Client: The target is a DUF3892 domain-containing protein from Acetobacteraceae, and the binder is a nanobody, numbered sequentially along its chain.
Target sequence: MSEKWAKYIIVAVRYNSSDKHIHSVKRCEDLGDKLGDSEVRTKNAIVNAIENKNLTYATAYQDESGEWVEGAKVSVVVVNGKKYLRTDSNKKEEDNLGNLPEF
Starting nanobody: QVQLQESGGGLVQSGGSLRLSCAASRNLRSFRVVGWYRQAPGNQRELVASISSFDNTNYVDSVKGRFTISRDIAENTVYLQMNSLNPEDTAVYYCKGTTLGADGSTDYWGKGTQVTVSS

Computed backbone of the complex, before any changes:
């Protein structure tokens, strides 16, 4: 039985041009022995998946040899009534998934 | 390429302690899981303990409460602290790491370190 980092892995991010918040991400299902095909999902779909469907998300990136490297768990942080995706405990009014590739 | 190097084995009296180290040639975060396995003469190699994503650990029943697996990302090293050793723990201990690439999972094994527990 192969170990997984999470149910889904975020591998790329697209930001809104105007305010630098996350518009959408590319996610893959973590199948254990491989990652599934990437799918584009909006920020709101990810927030809903984490909060209401109890689905776990983590980030990952590929190193120079093409091997996947564990990033961090993704959580929803609420600041001033607005929801953000973050991989740290920082309560800033912004999304932050680390240095993922942009698409 | 990935290399795993075990150290810390040796001879110890029953009731004693040893700490095994598994040094990785690569960032520990690239491993889905790192495990310690052991093999006594005439037996199959068996899992002892494993550590995976976000420090999630697993132990075989015979070592629960006596052995502790941990990792130090900065040192690229996984540890197995072995307490309350008994002669049944005598074996060669191997480190195994599993990575995930474009073509799927790959397992890497160290060369092993001998642990001998005398009565």
């Amino acid at each position: 039985m192969s170990e997984k980092w999470a149910k889904y892995i975020i591998v790329a991010v697209r930001y809104n041009s105007s305010d630098k918040h996350i518009h959408s991400v590319k996610r893959c299902e973590d199948l254990g022995d491989k990652l599934g095909d990437s799918e584009v999902r909006t920020k709101n779909a990810i927030v809903n998946a984490i909060e209401n469907k109890n689905l776990t998300y983590a980030t990952a990136y590929q190193d120079e040899s093409g091997e996947w490297v564990e990033g961090a768990k993704v959580s929803v942080v609420v600041v001033n009534g607005k929801k953000y995706l973050r991989t740290d405990s920082n309560k800033k009014e912004e999304d932050n998934l680390g240095n993922l590739p942009e698409f | 390429q990935v290399q795993l190097q075990e150290s810390g084995g040796g001879l110890v009296q029953s009731g004693g302690s040893l700490r095994l180290s598994c040094a990785a040639s690569r960032n520990l975060r690239s491993f889905r899981v790192v495990g310690w396995y052991r093999q006594a003469p005439g037996n199959q190699r068996e899992l002892v303990a494993s550590i995976s994503s976000f420090d999630n650990t697993n132990y075989v029943d015979s070592v629960k409460g006596r052995f502790t697996i941990s990792r130090d990302i900065a040192e690229n090293t996984v540890y197995l602290q072995m307490n309350s050793l008994n002669p049944e723990d005598t074996a060669v201990y191997y480190c195994k790491g599993t990575t995930l690439g474009a073509d799927g999972s790959t397992d890497y094994w160290g060369k092993g370190t001998q642990v001998t527990v005398s009565s």
Every structure here, and every verdict on binding, is a computed prediction, not a laboratory measurement. With respect to the target, does the R32F mutant bind more tightly than the starting design, our first parent?

Consultant: No; binding is predicted to be far weaker, so the parent stays. R32 sits in CDR1. In the parent its side chain hydrogen-bonds to the backbone of target E3 and G32, forms a salt bridge with target D30, and lies against E3 and W5. With F32, the model finds no placement it can trust. A likely reason is charge: phenylalanine is uncharged and cannot pair with D30.

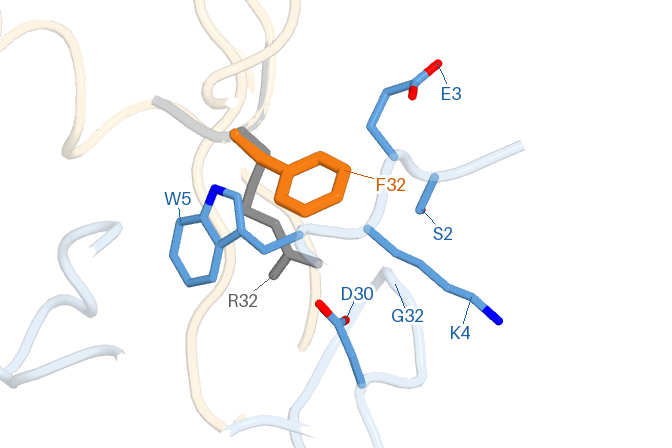
R32F, with the old side chain in gray, the new one in orange and target residues including E3, W5, D30 and G32 in blue. Here and below, any dashes link polar atoms that lie close in one sampled model; the text goes by what most predictions agree on, which may be fewer bonds.

Client: Next is a triple mutant in CDR3, G101T/A102D/S105L. Does it favour binding or disfavour it?

Consultant: It favours it, by prediction, and all three mutations carry forward into a new parent. G101 and A102 only graze the target, whereas T101 rests against target G66 and E67, and D102 hydrogen-bonds to target Q62 and W68. At 105, serine's backbone-to-backbone hydrogen bond with target D33 gives way to leucine packing on that residue. Nearby, T99 now touches E67. The added side chains probably help by filling space that glycine and alanine leave open, but the three mutations came together, so none can be credited alone.

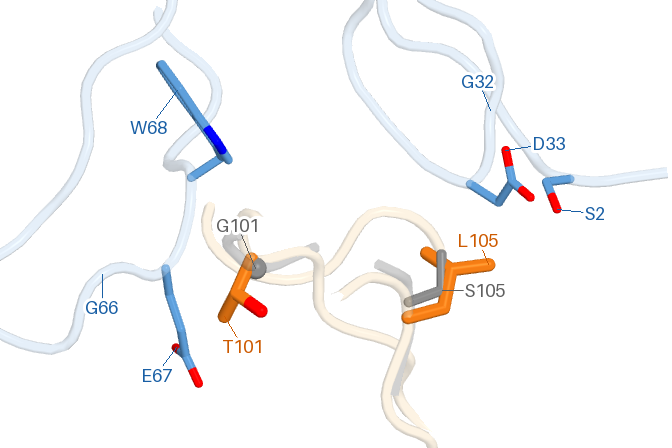
G101T and S105L, near target residues including D33, G66, E67 and W68.

Client: What would you expect S52G/F54H/L100Y to do to the strength of binding, if anything? The first two are in CDR2, the third in CDR3.

Consultant: Weaken it greatly, according to the prediction; the parent is kept. In the parent, S52 hydrogen-bonds to target E3, F54 covers target A58, E70, A72 and K73, and L100 lies against D33, L35 and W68 while its backbone bonds to that of W68. The mutant has no dependable modelled pose, so its new contacts can't be read. Histidine and tyrosine are both more polar than the residues they replace, which may suit these greasy contacts poorly. Which mutation does the damage is unresolved.

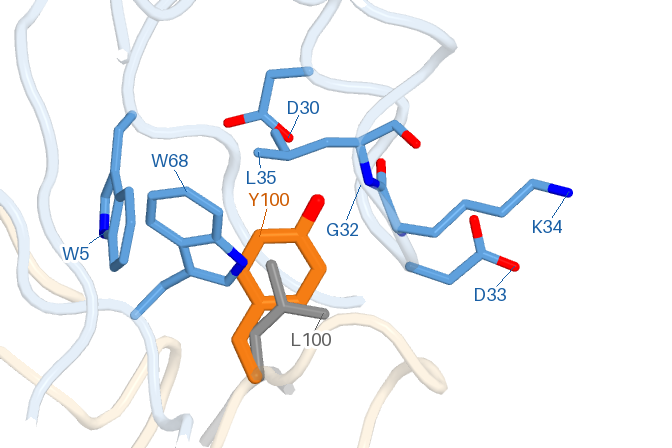
L100Y, near target residues including D33, L35 and W68.

Client: Is R26P/R32A/V33I, all in CDR1, a neutral change as far as binding goes?

Consultant: No, it's detrimental, and severely so in the prediction. The parent remains unchanged. It has R26 in a salt bridge with target E67, R32 bridging to D30 and bonding to the backbone of E3 and G32, and V33 resting on E3. None of these can be confirmed in the mutant, whose pose is unreliable. Two positive charges facing target acids are gone, a plausible cause, though the trial can't separate the three mutations.

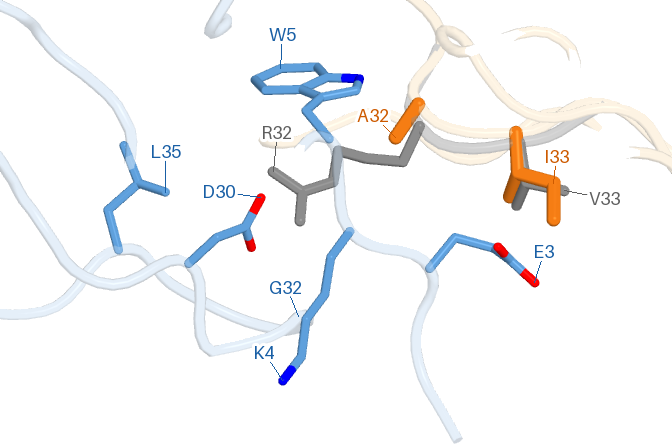
R32A and V33I, near target residues including E3, W5, D30 and G32.

Client: I'm tempted to drop S53G, in CDR2, from the panel. Would that mean missing a better binder?

Consultant: Yes, keep it; it is predicted to bind better, and it becomes part of the parent. On paper it looks like a loss: S53's side chain hydrogen-bonds to the backbone of target K4 and sits against W5, while G53 merely brushes W5 and E70. Elsewhere, though, F54 gains contact with target W5 and G71, and R29 with E70. Perhaps the smaller residue gives its neighbours room to settle closer.

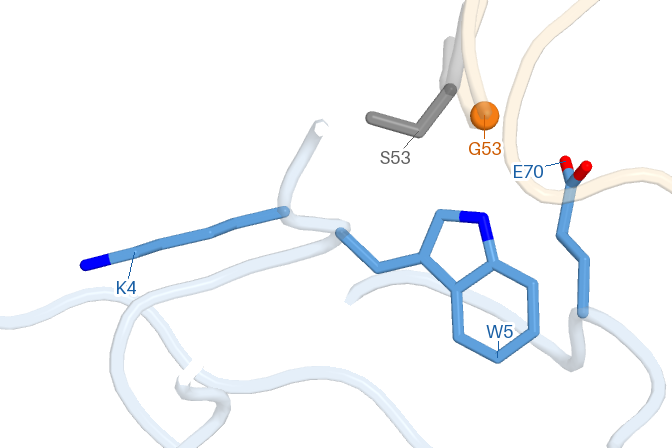
S53G, near target K4, W5 and E70.

Client: With respect to the target, does R29L/S52A/N56R bind more tightly than that parent? R29 is in CDR1, the other two in CDR2.

Consultant: Yes, it is predicted to bind more tightly, and all three mutations are carried forward. L29 keeps what R29 had: a backbone-to-backbone hydrogen bond with target E70 and packing against it. A52 gives up serine's contact with target E3. R56 replaces a glancing touch on K4 with a side-chain hydrogen bond to K4's backbone. Arginine's longer, polar side chain is the clearest visible gain, but the trial doesn't isolate it.

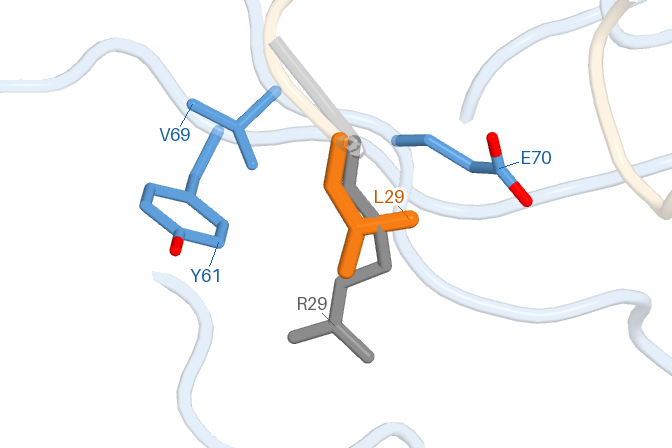
R29L, near target Y61, V69 and E70.

Client: S30A is a single mutation in CDR1. Does it favour binding or disfavour it?

Consultant: Neither, it seems; predicted binding is about the same, and the parent stands. Serine and alanine alike only skim target D63, E67, W68 and V69. R26 picks up a hydrogen bond to target S65, without a visible benefit. Since the side chain at 30 does so little, losing its hydroxyl probably costs little.

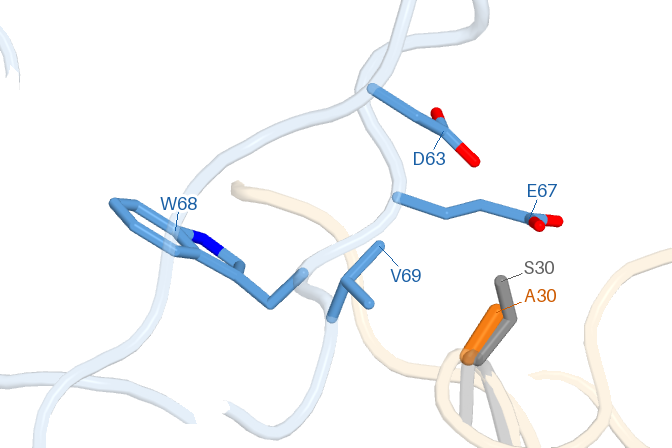
S30A, near target D63, E67, W68 and V69.

Client: What about S30A again, now with V34M in CDR1 and D55G in CDR2? What would you expect that to do to binding?

Consultant: Probably nothing: the prediction is level with the parent, which stays. A30 still just skims the target, now at E67, W68 and V69. Positions 34 and 55 have no lasting contact with the target before or after. F54 loses its touch on target G71, evidently a small matter here. Changes away from the contact surface would be expected to matter less, provided the fold tolerates them.

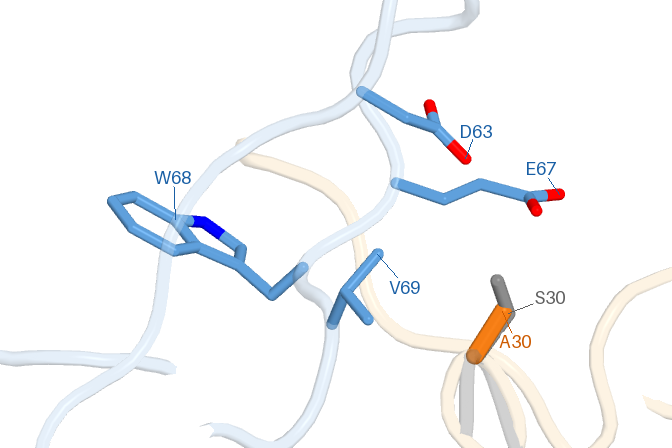
S30A in the S30A/V34M/D55G mutant, near target D63, E67, W68 and V69.

Client: Is F54V/G104V/L105K a neutral change? That's one mutation in CDR2 and two in CDR3.

Consultant: No, it's detrimental, with a large predicted drop, so the parent holds. F54 lies across target W5, A58, E70, G71, A72 and K73, with a backbone hydrogen bond to E70. V54 keeps only that bond, probably because valine is too small to reach the rest. K105 trades packing on target D33 for a salt bridge with E3, and V104 loses a faint touch on D33. L100 also loses L35, and D102 its bond to W68. New contacts from S30, R32 and R56 don't compensate, and the blame can't be divided.

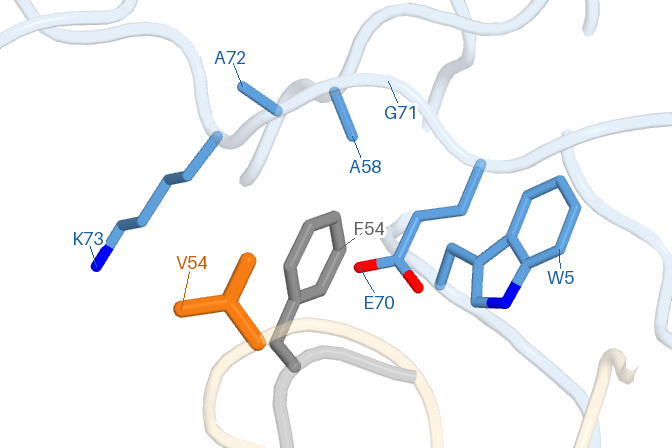
F54V, near target residues including W5, A58, E70, A72 and K73.

Client: I'm tempted to drop F54Y from the panel. Would that mean missing a better binder?

Consultant: No, drop it; binding is predicted to decline, plainly though not drastically. The parent keeps F54. Y54 retains its backbone hydrogen bond to target E70 and its contact with W5, E70, A72 and K73, but loses A58 and G71. This is a single mutation, so the drop belongs to it. Tyrosine adds a polar hydroxyl to an otherwise similar ring, and that group may be poorly accommodated here.

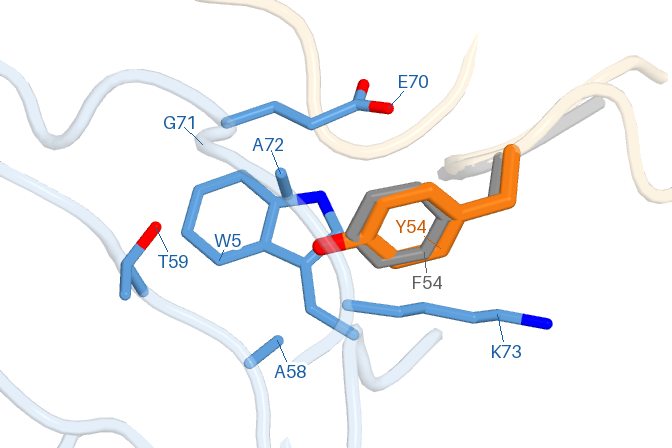
F54Y, near target residues including W5, A58, E70, G71 and K73.

Client: With respect to the target, does D103S, in CDR3, bind more tightly than the parent?

Consultant: No, binding is essentially unchanged in the prediction, and the parent keeps D103. Neither aspartate nor serine makes a lasting contact with the target, so even removing a negative charge has little to act on.

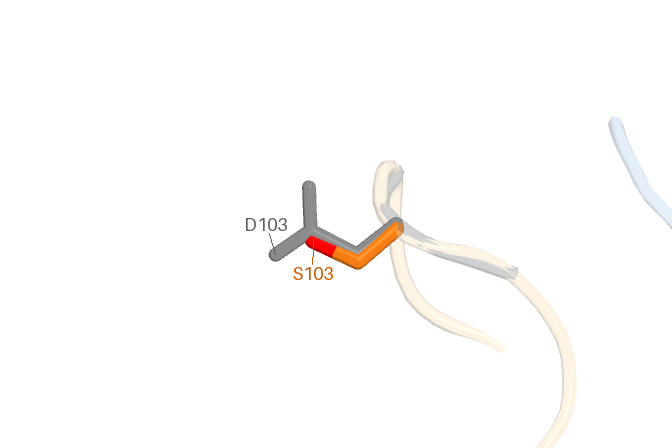
D103S, with no target residue close enough to be drawn.

Client: F54L/R56K/L100Y changes two CDR2 residues and one in CDR3. Does it favour binding or disfavour it?

Consultant: It disfavours it, with a large predicted loss; the parent is retained. L54 keeps its backbone bond to target E70 but no longer reaches A58 or G71. K56 loses the hydrogen bond to K4's backbone and just grazes E3 and K4. Y100 gains W5 yet gives up D33 and K34. R26 and R32 pick up extra contacts that don't rescue the mutant. Leucine lacks phenylalanine's flat ring, which may matter at 54, but the three effects remain tangled.

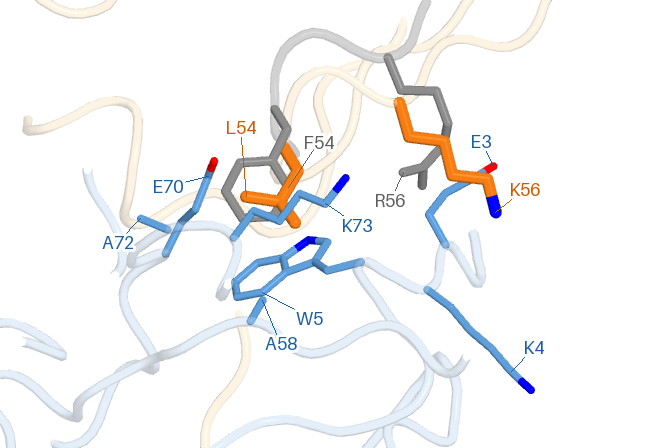
F54L and R56K, near target residues including E3, K4, W5, E70 and K73.

Client: What would you expect G53N/R56W/T101V to do to the strength of binding? The first two are in CDR2, the last in CDR3.

Consultant: Weaken it sharply, by prediction, leaving the parent as it is. There, G53 lightly touches target W5 and E70, R56 hydrogen-bonds to the backbone of K4, and T101 rests against G66 and E67. The mutant yields no trustworthy pose. Bulk added at 53 and 56 may crowd the surface, but nothing here shows which mutation is responsible.

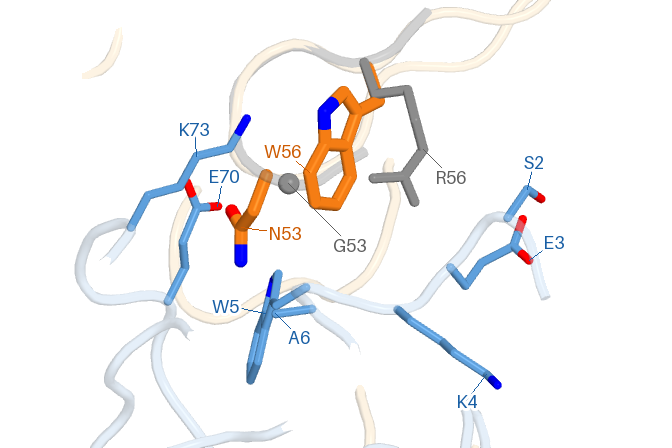
G53N and R56W, near target residues including E3, K4, W5 and E70.

Client: Is V34M, now on its own in CDR1, a neutral change?

Consultant: Yes, neutral by prediction, and the parent keeps V34. Neither side chain has a lasting contact with the target. Both are also nonpolar, so the swap probably disturbs little.

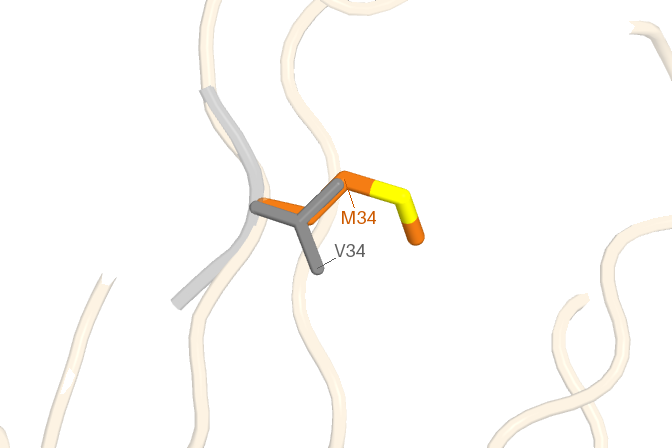
V34M, with no target residue close enough to be drawn.

Client: I'm tempted to drop L100F, in CDR3, from the panel. Would that mean missing a better binder?

Consultant: No, drop it; binding is predicted to decline plainly, and L100 stays in the parent. The contacts don't explain why. F100 retains everything L100 has, namely packing on target D33, K34, L35 and W68 plus the backbone-to-backbone bond with W68, and adds W5. A larger ring may simply fit less comfortably, but that is a guess.

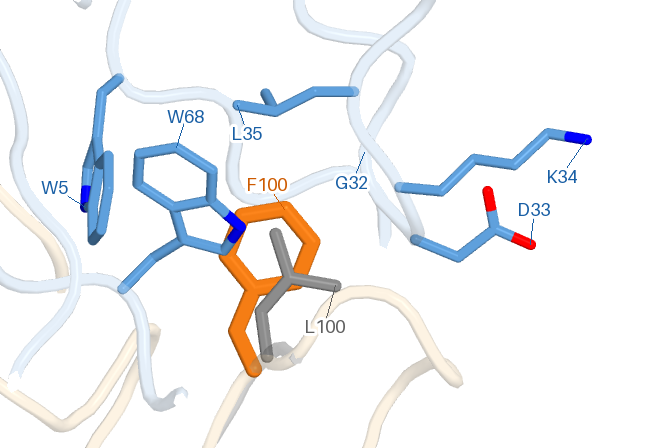
L100F, near target residues including W5, D33, L35 and W68.

Client: With respect to the target, does D55G alone, in CDR2, bind more tightly?

Consultant: No, predicted binding is essentially unchanged, so the parent stays. Position 55 has no lasting contact with either residue. Neighbouring R56 does lose its hydrogen bond to K4's backbone, which suggests that this bond contributes little by itself.

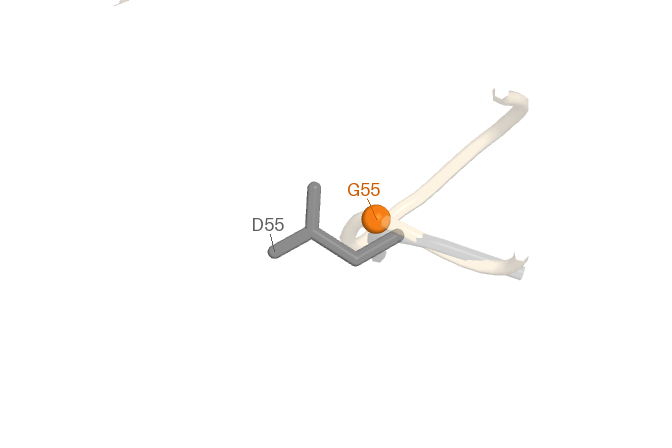
D55G, with no target residue close enough to be drawn.

Client: And R26I, in CDR1: does it favour binding or disfavour it?

Consultant: Neither, it seems; the prediction is about level, and the parent keeps R26. The arginine's salt bridge with target E67 disappears, leaving I26 barely in contact. That bridge is probably exposed enough to water to be worth little.

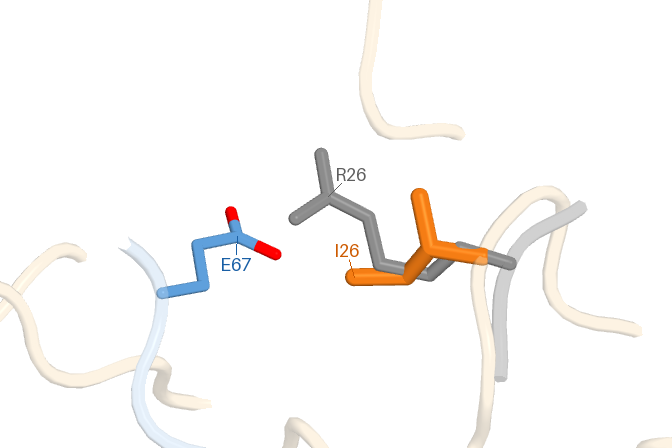
R26I, near target E67.

Client: Which design is the overall best, then?

Consultant: The parent as it now stands, carrying R29L/S52A/S53G/N56R/G101T/A102D/S105L. It is predicted to bind far better than the starting design, with a confidently modelled interface.
Final nanobody: QVQLQESGGGLVQSGGSLRLSCAASRNLLSFRVVGWYRQAPGNQRELVASIAGFDRTNYVDSVKGRFTISRDIAENTVYLQMNSLNPEDTAVYYCKGTTLTDDGLTDYWGKGTQVTVSS

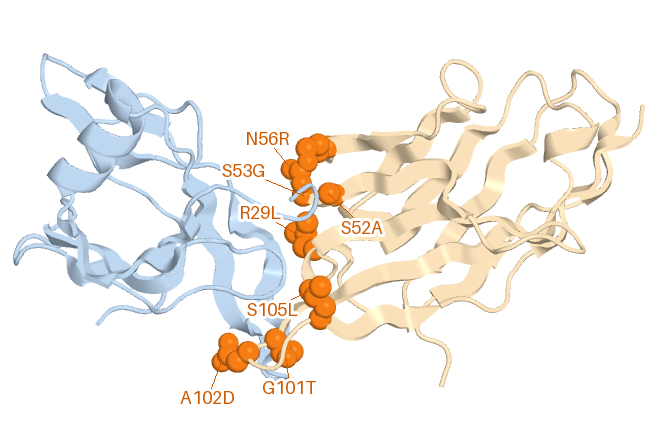
The whole final complex, with the target in pale blue, the binder in pale orange and the side chains that differ from the start as orange spheres.

Client: So what does this target want from a binder?

Consultant: The predictions favor three anchors. At 32, keep arginine, whose charge and hydrogen bonds suit target D30 and the backbone of E3 and G32; phenylalanine alone is costly. At 54, keep phenylalanine against W5, A58 and the E70 to K73 stretch; tyrosine alone is worse, and histidine, valine and leucine all appear in failed combinations. At 100, keep leucine against D33, L35 and W68; phenylalanine alone is worse, and tyrosine appears only in failures.

Around these, glycine is favored at 53. Threonine at 101, aspartate at 102 and leucine at 105 are favored as a set, as are leucine at 29, alanine at 52 and arginine at 56, with individual shares unknown. Avoid bulk at 53 and 56 and lysine at 105, though more tentatively, since those were tested only in combination. Positions 30, 34, 55 and 103 tolerate the changes tried, and R26 can become isoleucine, though a set containing proline there failed. A contact that looks good, even a salt bridge, isn't always one the predictions reward.